User: The target is the eukaryotic large ribosomal subunit protein eL22.

Target sequence: MAPAAKKGSKKVQSFVVDCTRPVDDAIMDIASFEQFLTERIKVGGKAGALGDAVSVSSDKNSVTVSSESAMSKRYLKYLTKKYLKKHNVRDWLRVIASNKDRNVYELRYFNIAEGGDEEE

Starting antibody Fv, with heavy (HC) and light (LC) chains each numbered sequentially: VH: EVQLVQSGAEVKKPGASVKVSCKASGYTSNIPSIHWVRQAPGQGLEWIGGILLHYGKTKYRQKFQGRVTMTADTSTSTVYMELSSLRSEDTAVYYCARGALFRVGGGIVAIIDVWGQGTLVTVSS VL: DVQVTQSPSSLSASVGDRVTITCRSSQSVVNKYGDRRLSWYLHKPGKAPQLLIYEASNRASGVPDRFSGSGSGTDFTLTISSLQPEDFATYYCMQRLNLTLTFGQGTKVEIK

Here is the predicted structure of the unmutated complex.
Amino acid sequence: MAPAAKKGSKKVQSFVVDCTRPVDDAIMDIASFEQFLTERIKVGGKAGALGDAVSVSSDKNSVTVSSESAMSKRYLKYLTKKYLKKHNVRDWLRVIASNKDRNVYELRYFNIAEGGDEEE
Amino acid sequence: EVQLVQSGAEVKKPGASVKVSCKASGYTSNIPSIHWVRQAPGQGLEWIGGILLHYGKTKYRQKFQGRVTMTADTSTSTVYMELSSLRSEDTAVYYCARGALFRVGGGIVAIIDVWGQGTLVTVSS
Amino acid sequence: DVQVTQSPSSLSASVGDRVTITCRSSQSVVNKYGDRRLSWYLHKPGKAPQLLIYEASNRASGVPDRFSGSGSGTDFTLTISSLQPEDFATYYCMQRLNLTLTFGQGTKVEIK
Repeated sequence: MAPAAKKGSKKVQSFVVDCTRPVDDAIMDIASFEQFLTERIKVGGKAGALGDAVSVSSDKNSVTVSSESAMSKRYLKYLTKKYLKKHNVRDWLRVIASNKDRNVYELRYFNIAEGGDEEE
Repeated sequence: EVQLVQSGAEVKKPGASVKVSCKASGYTSNIPSIHWVRQAPGQGLEWIGGILLHYGKTKYRQKFQGRVTMTADTSTSTVYMELSSLRSEDTAVYYCARGALFRVGGGIVAIIDVWGQGTLVTVSS
Repeated sequence: DVQVTQSPSSLSASVGDRVTITCRSSQSVVNKYGDRRLSWYLHKPGKAPQLLIYEASNRASGVPDRFSGSGSGTDFTLTISSLQPEDFATYYCMQRLNLTLTFGQGTKVEIK
């Protein structure tokens, strides 16, 4: 599915989770993560009913969530953390806001020297 | 810490199937993946495929697609590889190996470090 | 579709010799983070393969310092600075791409 501007003229927000490291290291499957987000993102209080309001897509290393409404970046971080816990990799991976693009989270390995992430 | 113990040697006729087990013992909590690698007589190491244990997701080398199935039983920490339609060319020692994460110098690396002892599969008439 | 080629296929050497084995990949093994997804293994008949070098240049635990690895991009080298009797074996490089492993064809190091 090509990411194109929606015809509805509403401002669409897109957020990306860059999973390159865990996917490259074969500890995470990108299709599994895409499916999880598709099933868990709530629209109008209902999980799995994305309709035209939210789209979830992936490439080899990343998942993109596009939303016409007030979906927050923090909600995506929350769901991502739940996914990592479900798949028993939360102790290894942190969800970190990208320095280069504020609409991007990166999955990075936990760095003992850096400690906690204040964007929780 | 982690040991991988494989099932014993097998002798099979052409056309049969073989199922080799690989049981992890010790500290098994960090085994994200298991790989299967074989060595035929006089040949090098050949990757057959791998499985992501937490996902059940498999990837097989193209030449084995359709003949190999890898499964895991997480309750017993055991992974299985089944190879069907055996030919004499499938005579080999089959190894399982762990893919795992390690903390090294403040970072994390993923490496293939622990190997099972090998299982000889002989295919002969 | 990655191809990994080792050179030489075999060599004869004496105890004390310096041995150099090269590994070339058809695709860069270096990802956008600078990680070098290449490892070296030692394999003797009747035994499981043994990890020697990971991430191109790091020795695995218990591996003697006469083993060293170097390289980047597509070209990598394993060096044994002074060959010992226990080092006569077949050596493999291995590139990892996601869940896929690709081994070189191996280099047999034989006693002269």

All structures and binding effects here are computed rather than measured.

What happens with threonine in place of HC Leu101 and methionine in place of HC Ile108?

Reply: The pair is predicted to be harmful, so the starting design remains the template. Both original side chains lie against the target's Trp92 and Tyr109, and the leucine also reaches Ile27. Disturbing this hydrophobic cluster may be the cost, but the variant has no reliable modelled placement, and neither change can be blamed alone.

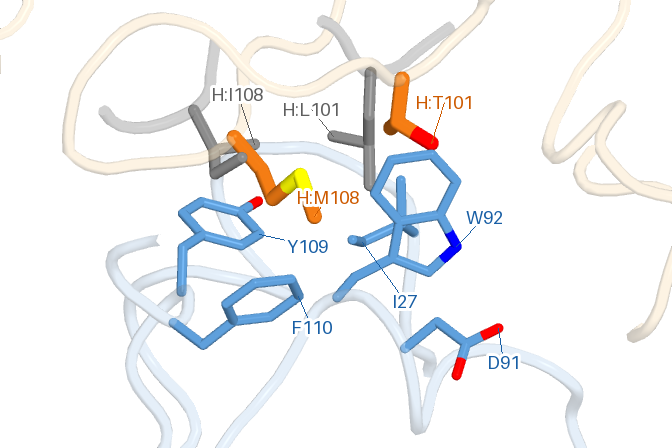
Threonine in place of HC Leu101 and methionine in place of HC Ile108, with old side chains gray, new ones orange, and target residues including Ile27, Trp92 and Tyr109 blue. Only one of the repeated predictions is pictured each time, with dashes for its possible hydrogen bonds; only those that persist from model to model count as bonds in the text.

User: What about glycine in place of HC Arg103?

Reply: It underperforms in silico and is dropped. Arginine hydrogen-bonds to the backbone of target Asp91 and rests on Trp92, whereas glycine only grazes target Ala113. Glycine might also loosen the loop.

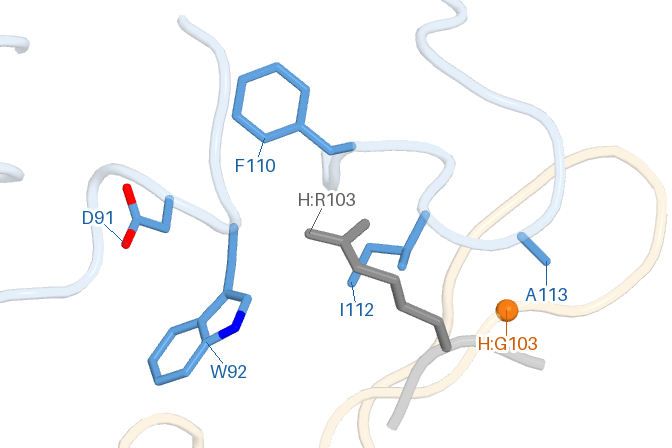
Glycine in place of HC Arg103, with target Asp91, Trp92 and Ala113.

User: And asparagine in place of HC Ser29?

Reply: This scores level with the template and is not kept. Serine has no consistent contact, and asparagine merely brushes target Asn88. Elsewhere, LC Tyr33 gains a hydrogen bond to the backbone of target Arg21, while LC Lys32 loses its salt bridge to target Asp18.

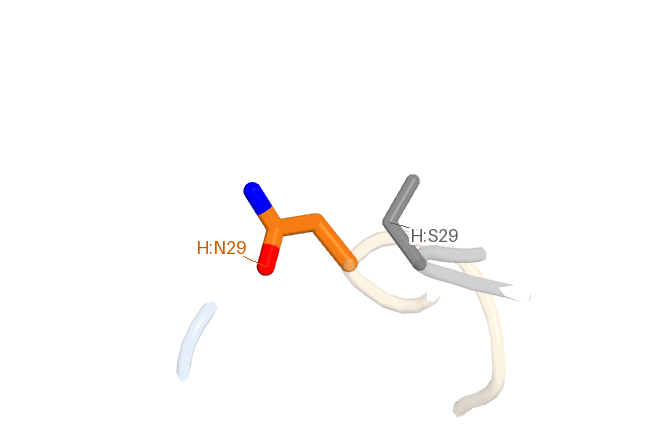
Asparagine in place of HC Ser29, with no target residue near enough to draw.

User: How does serine in place of LC Arg96 fare?

Reply: It is predicted to be harmless but no improvement, so arginine stays. Serine gives up the packing and backbone hydrogen bond at target Asp25. The binder shifts, and LC Lys32 and Tyr33 form polar contacts with target Asp24, which may compensate.

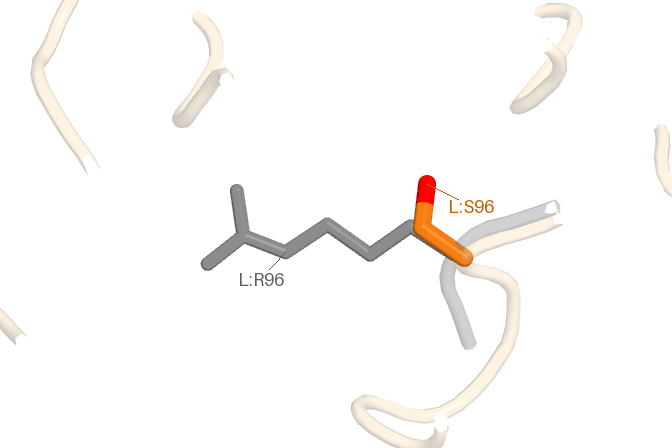
Serine in place of LC Arg96, with the old binder laid onto the new pose and no target residue near enough to draw.

User: What of histidine in place of HC Tyr55, together with valine in place of LC Asn31?

Reply: That variant scores below the template and is discarded. The tyrosine hydrogen-bonds to the backbone of target Ile27 and nestles among Met28, Asp29, Ser32 and His87, while the asparagine only skims target Asp24. The variant cannot be placed with confidence, leaving its contacts and each change's share uncertain.

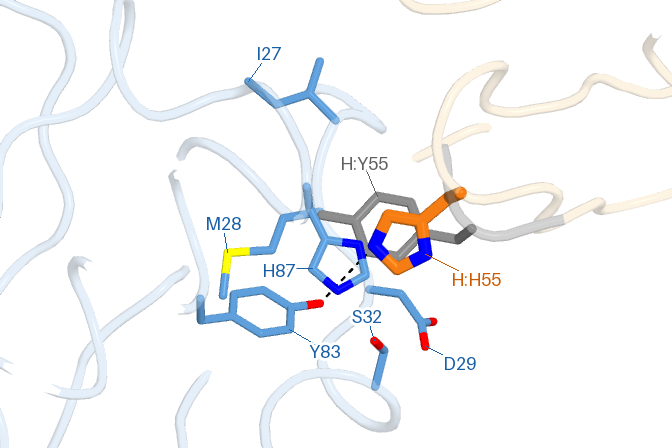
Histidine in place of HC Tyr55, with target Ile27, Met28, Asp29, Ser32 and His87.

User: And phenylalanine in place of HC Tyr55?

Reply: It ties with the template, which keeps tyrosine. Phenylalanine lacks the hydrogen bond, but its ring sits against target Met28, Ser32, Tyr83 and His87. This suggests that aromatic packing matters more here than the hydroxyl.

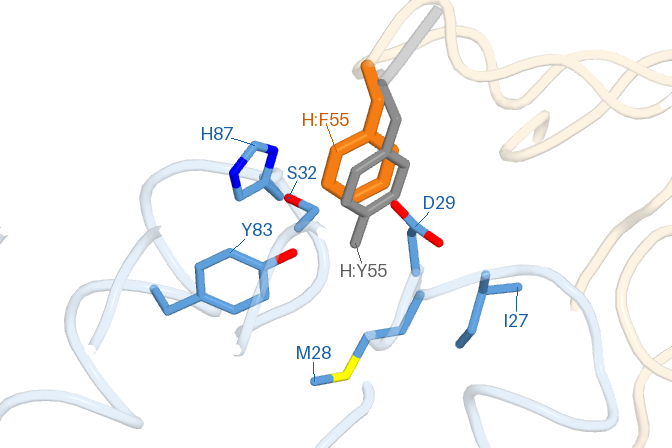
Phenylalanine in place of HC Tyr55, with target Met28, Ser32, Tyr83 and His87.

User: What does glutamine in place of HC Phe102 do?

Reply: The change is predicted to be helpful and enters the template. This CDR-H3 phenylalanine hardly reaches target Trp92, and glutamine makes no lasting contact. Elsewhere, LC Asn31 meets target Thr20 and LC Tyr33 meets target Glu106, while HC Tyr55 loses its hydrogen bond. The local contacts do not explain the gain.

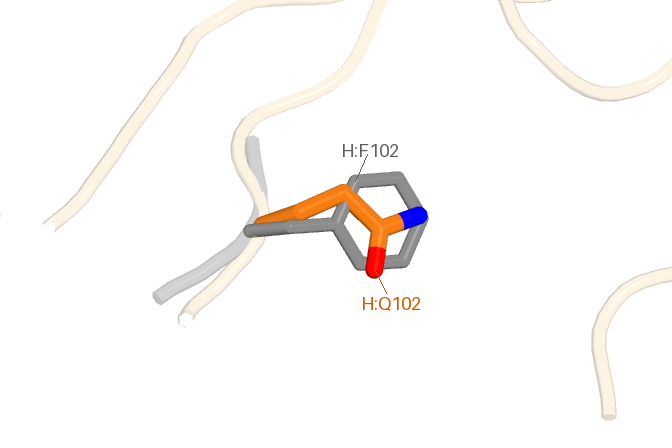
Glutamine in place of HC Phe102, with no target residue near enough to draw.

User: How about histidine in place of LC Arg37?

Reply: This outperforms the template in silico and is carried forward. The CDR-L1 position trades a salt bridge with target Asp25 for packing against Asp24, and LC Arg96 gains a hydrogen bond to the target's Asp24 backbone. A compact, mostly neutral ring may suit a site where the target's positive Arg21 lies near those acids.

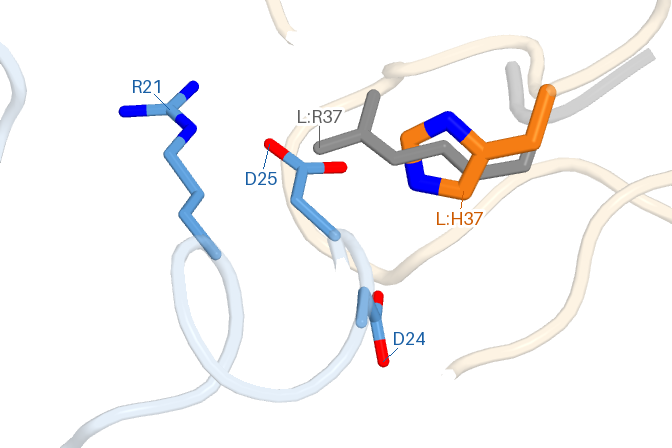
Histidine in place of LC Arg37, with target Arg21, Asp24 and Asp25.

User: And leucine in place of HC Pro32?

Reply: Leucine scores below the template, so proline stays. Both touch target Ile27, but other contacts rearrange: HC Tyr55 leaves target Asp29 and HC Ile108 leaves target Phe110, though HC His54 gains packing. Proline's rigidity may help position the surrounding loops.

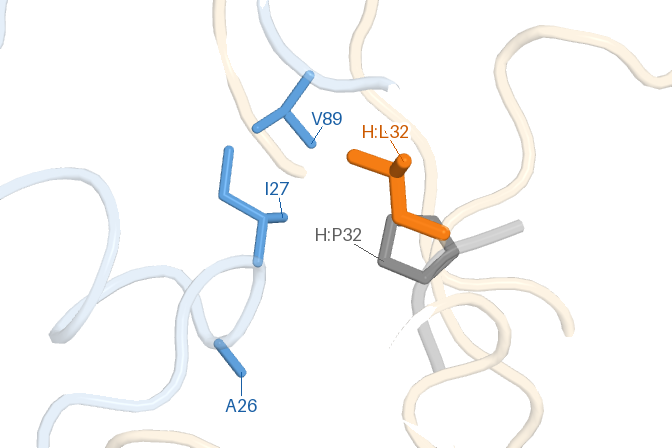
Leucine in place of HC Pro32, with target Ala26, Ile27 and Val89.

User: What comes of glutamine in place of HC Gly106?

Reply: It is predicted to be harmless, without a gain, and is not adopted. Glycine lightly touches target Asn111 and Ile112. Glutamine lies against target Ile112 and Ala113 and hydrogen-bonds to their backbones, so added contacts need not improve predicted binding.

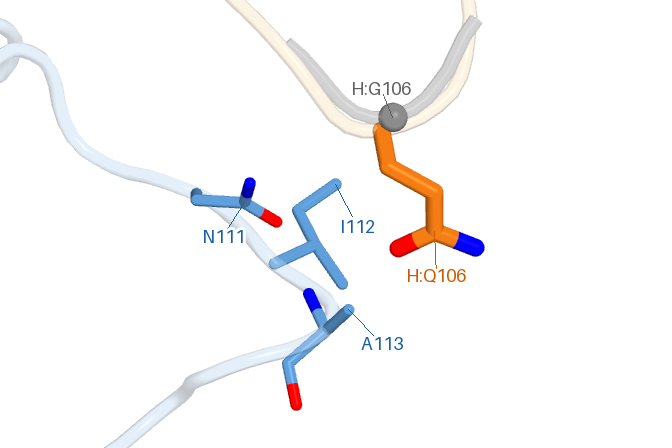
Glutamine in place of HC Gly106, with target Asn111, Ile112 and Ala113.

User: What about glutamine in place of HC Arg103?

Reply: The two score about the same, and arginine remains. In this template it only brushes target Trp92, while glutamine leans on target Ile112. Given the earlier glycine result, having a side chain may matter more than its charge, although the templates differ.

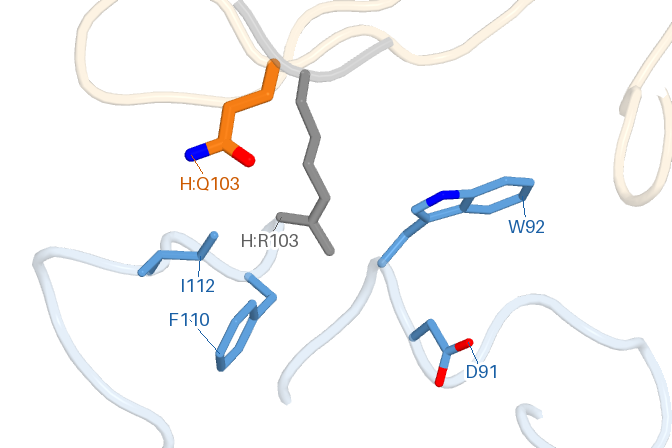
Glutamine in place of HC Arg103, with target Trp92 and Ile112.

User: How do valine in place of HC Ile108 and aspartate in place of LC Arg96 fare together?

Reply: They underperform in silico, and neither is kept. Valine retains target Trp92 and Tyr109 but loses Phe110. Aspartate forfeits arginine's hydrogen bond to target Asp24 and its salt bridge with Asp25, and the binder shifts. Repulsion from those acids is plausible, but the two changes are not separated.

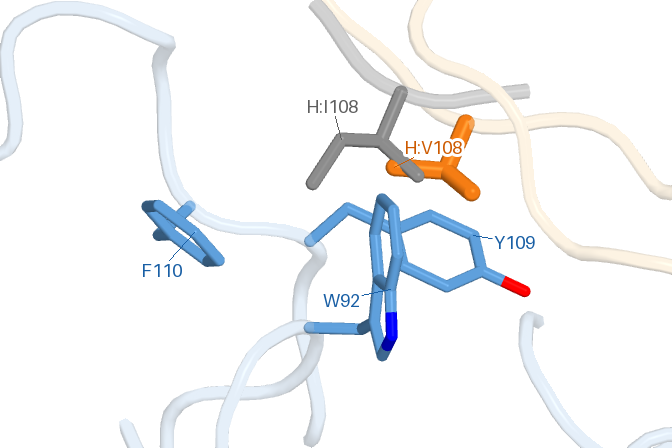
Valine in place of HC Ile108, with target Trp92, Tyr109 and Phe110.

User: And asparagine in place of LC Arg96, alone?

Reply: It scores far below the template and is rejected. The same bonds to target Asp24 and Asp25 vanish, the binder moves, and CDR-H3 loses packing at target Asp25, Tyr109 and Phe110. Serine is tolerated in the earlier template, where LC Arg37 pairs with target Asp25. With histidine there, LC Arg96 supplies that salt bridge, which may make it much harder to replace.

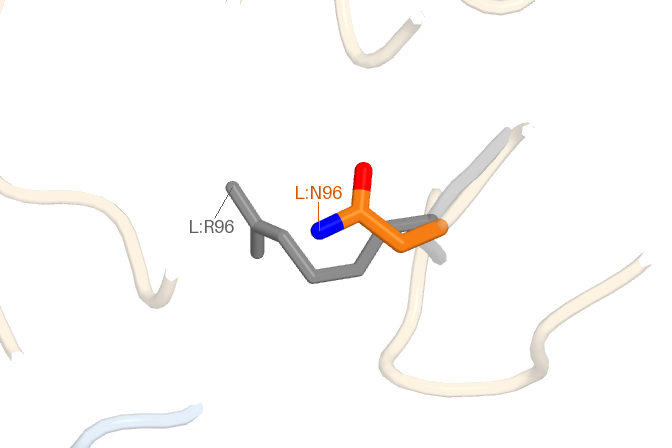
Asparagine in place of LC Arg96, with the old binder laid onto the new pose and no target residue near enough to draw.

User: What happens with phenylalanine in place of LC Leu99?

Reply: This is predicted to be very harmful, so leucine stays. Either side chain contacts target Ala26, but with phenylalanine the neighboring LC Asn98 loses its hydrogen bonds to the backbone of target Val23 and Asp24. The bulkier ring may push CDR-L3 out of position.

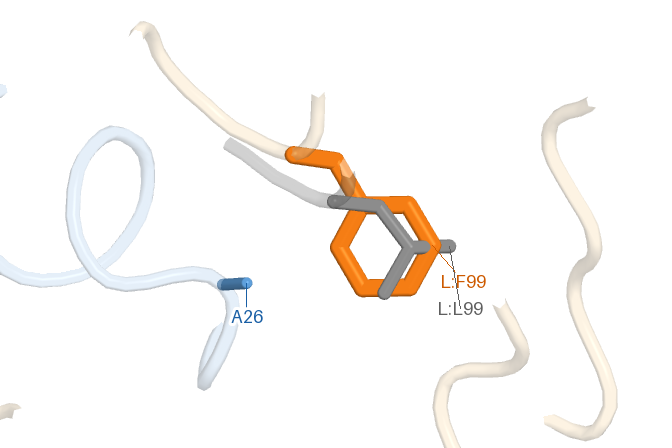
Phenylalanine in place of LC Leu99, with target Ala26.

User: What about methionine in place of HC Leu52 and tyrosine in place of HC Ile108?

Reply: The variant scores above the template and replaces it. Leucine contacts only target Ala26, whereas the longer, flexible methionine also reaches Met28 and Asp29. Tyrosine keeps target Trp92 and Tyr109, plausible partners for an aromatic ring, while losing Phe110. HC Pro32 also gains contact with target Trp92. Either change, or both, could account for the improvement.

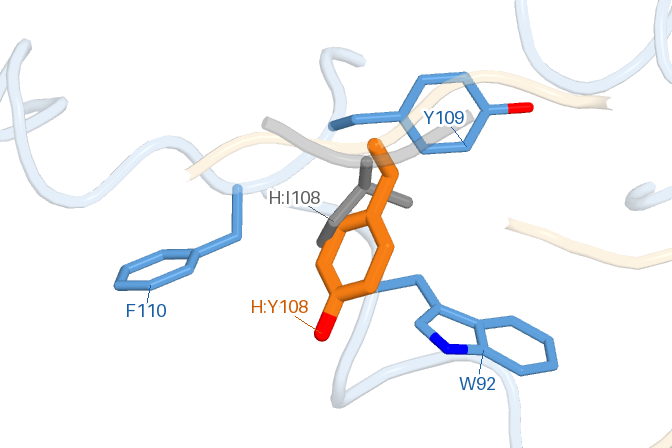
Tyrosine in place of HC Ile108, with target Trp92, Tyr109 and Phe110.

User: And aspartate in place of LC His37?

Reply: Aspartate is predicted to be harmful and is set aside. Histidine touches and hydrogen-bonds to target Asp24, while aspartate brings a negative charge close to target Asp25. LC Asn31 and Arg96 also lose their hydrogen bonds to target Asp24. These costs appear to outweigh a new salt bridge between LC Glu55 and target Arg21.

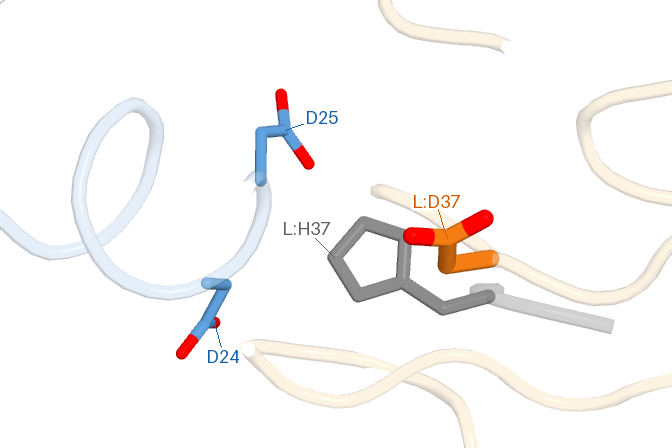
Aspartate in place of LC His37, with target Asp24 and Asp25.

User: Which design is best overall?

Reply: It is the template carrying glutamine in place of HC Phe102, histidine in place of LC Arg37, methionine in place of HC Leu52 and tyrosine in place of HC Ile108. It far outperforms the starting design in silico, and its interface is confidently predicted.

Its sequence is: VH: EVQLVQSGAEVKKPGASVKVSCKASGYTSNIPSIHWVRQAPGQGLEWIGGIMLHYGKTKYRQKFQGRVTMTADTSTSTVYMELSSLRSEDTAVYYCARGALQRVGGGYVAIIDVWGQGTLVTVSS VL: DVQVTQSPSSLSASVGDRVTITCRSSQSVVNKYGDRHLSWYLHKPGKAPQLLIYEASNRASGVPDRFSGSGSGTDFTLTISSLQPEDFATYYCMQRLNLTLTFGQGTKVEIK

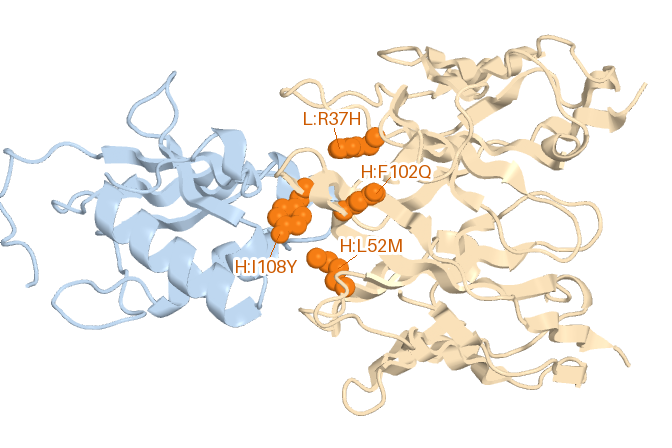
The whole final complex, with the target pale blue, the binder pale orange and side chains that differ from the start as orange spheres.

User: What does this target want from a binder?

Reply: The predictions favor hydrophobic cover for the target's Ile27, Trp92 and Tyr109, supplied by HC Pro32, Leu101 and Tyr108. Around target Met28 and Asp29, they favor tyrosine or phenylalanine at HC position 55, with HC Met52 alongside and HC Lys57 providing a salt bridge. HC Met52 and Tyr108 are supported only as a pair. Just off the interface, glutamine is preferred to phenylalanine at HC position 102.

At the target's acidic Asp24 and Asp25, the favored partners are LC His37 and a positive LC Arg96. LC Asn98 holds the target backbone, with LC Leu99 fitting against target Ala26. LC Lys32 and Asp35 complement the charges of target Asp18 and Arg21, though no variant changes them.

The predictions argue against an acid at LC position 37, a bulky ring at LC position 99, leucine at HC position 32, glycine at HC position 103, and removing LC Arg96 when it is the only positive partner for target Asp25.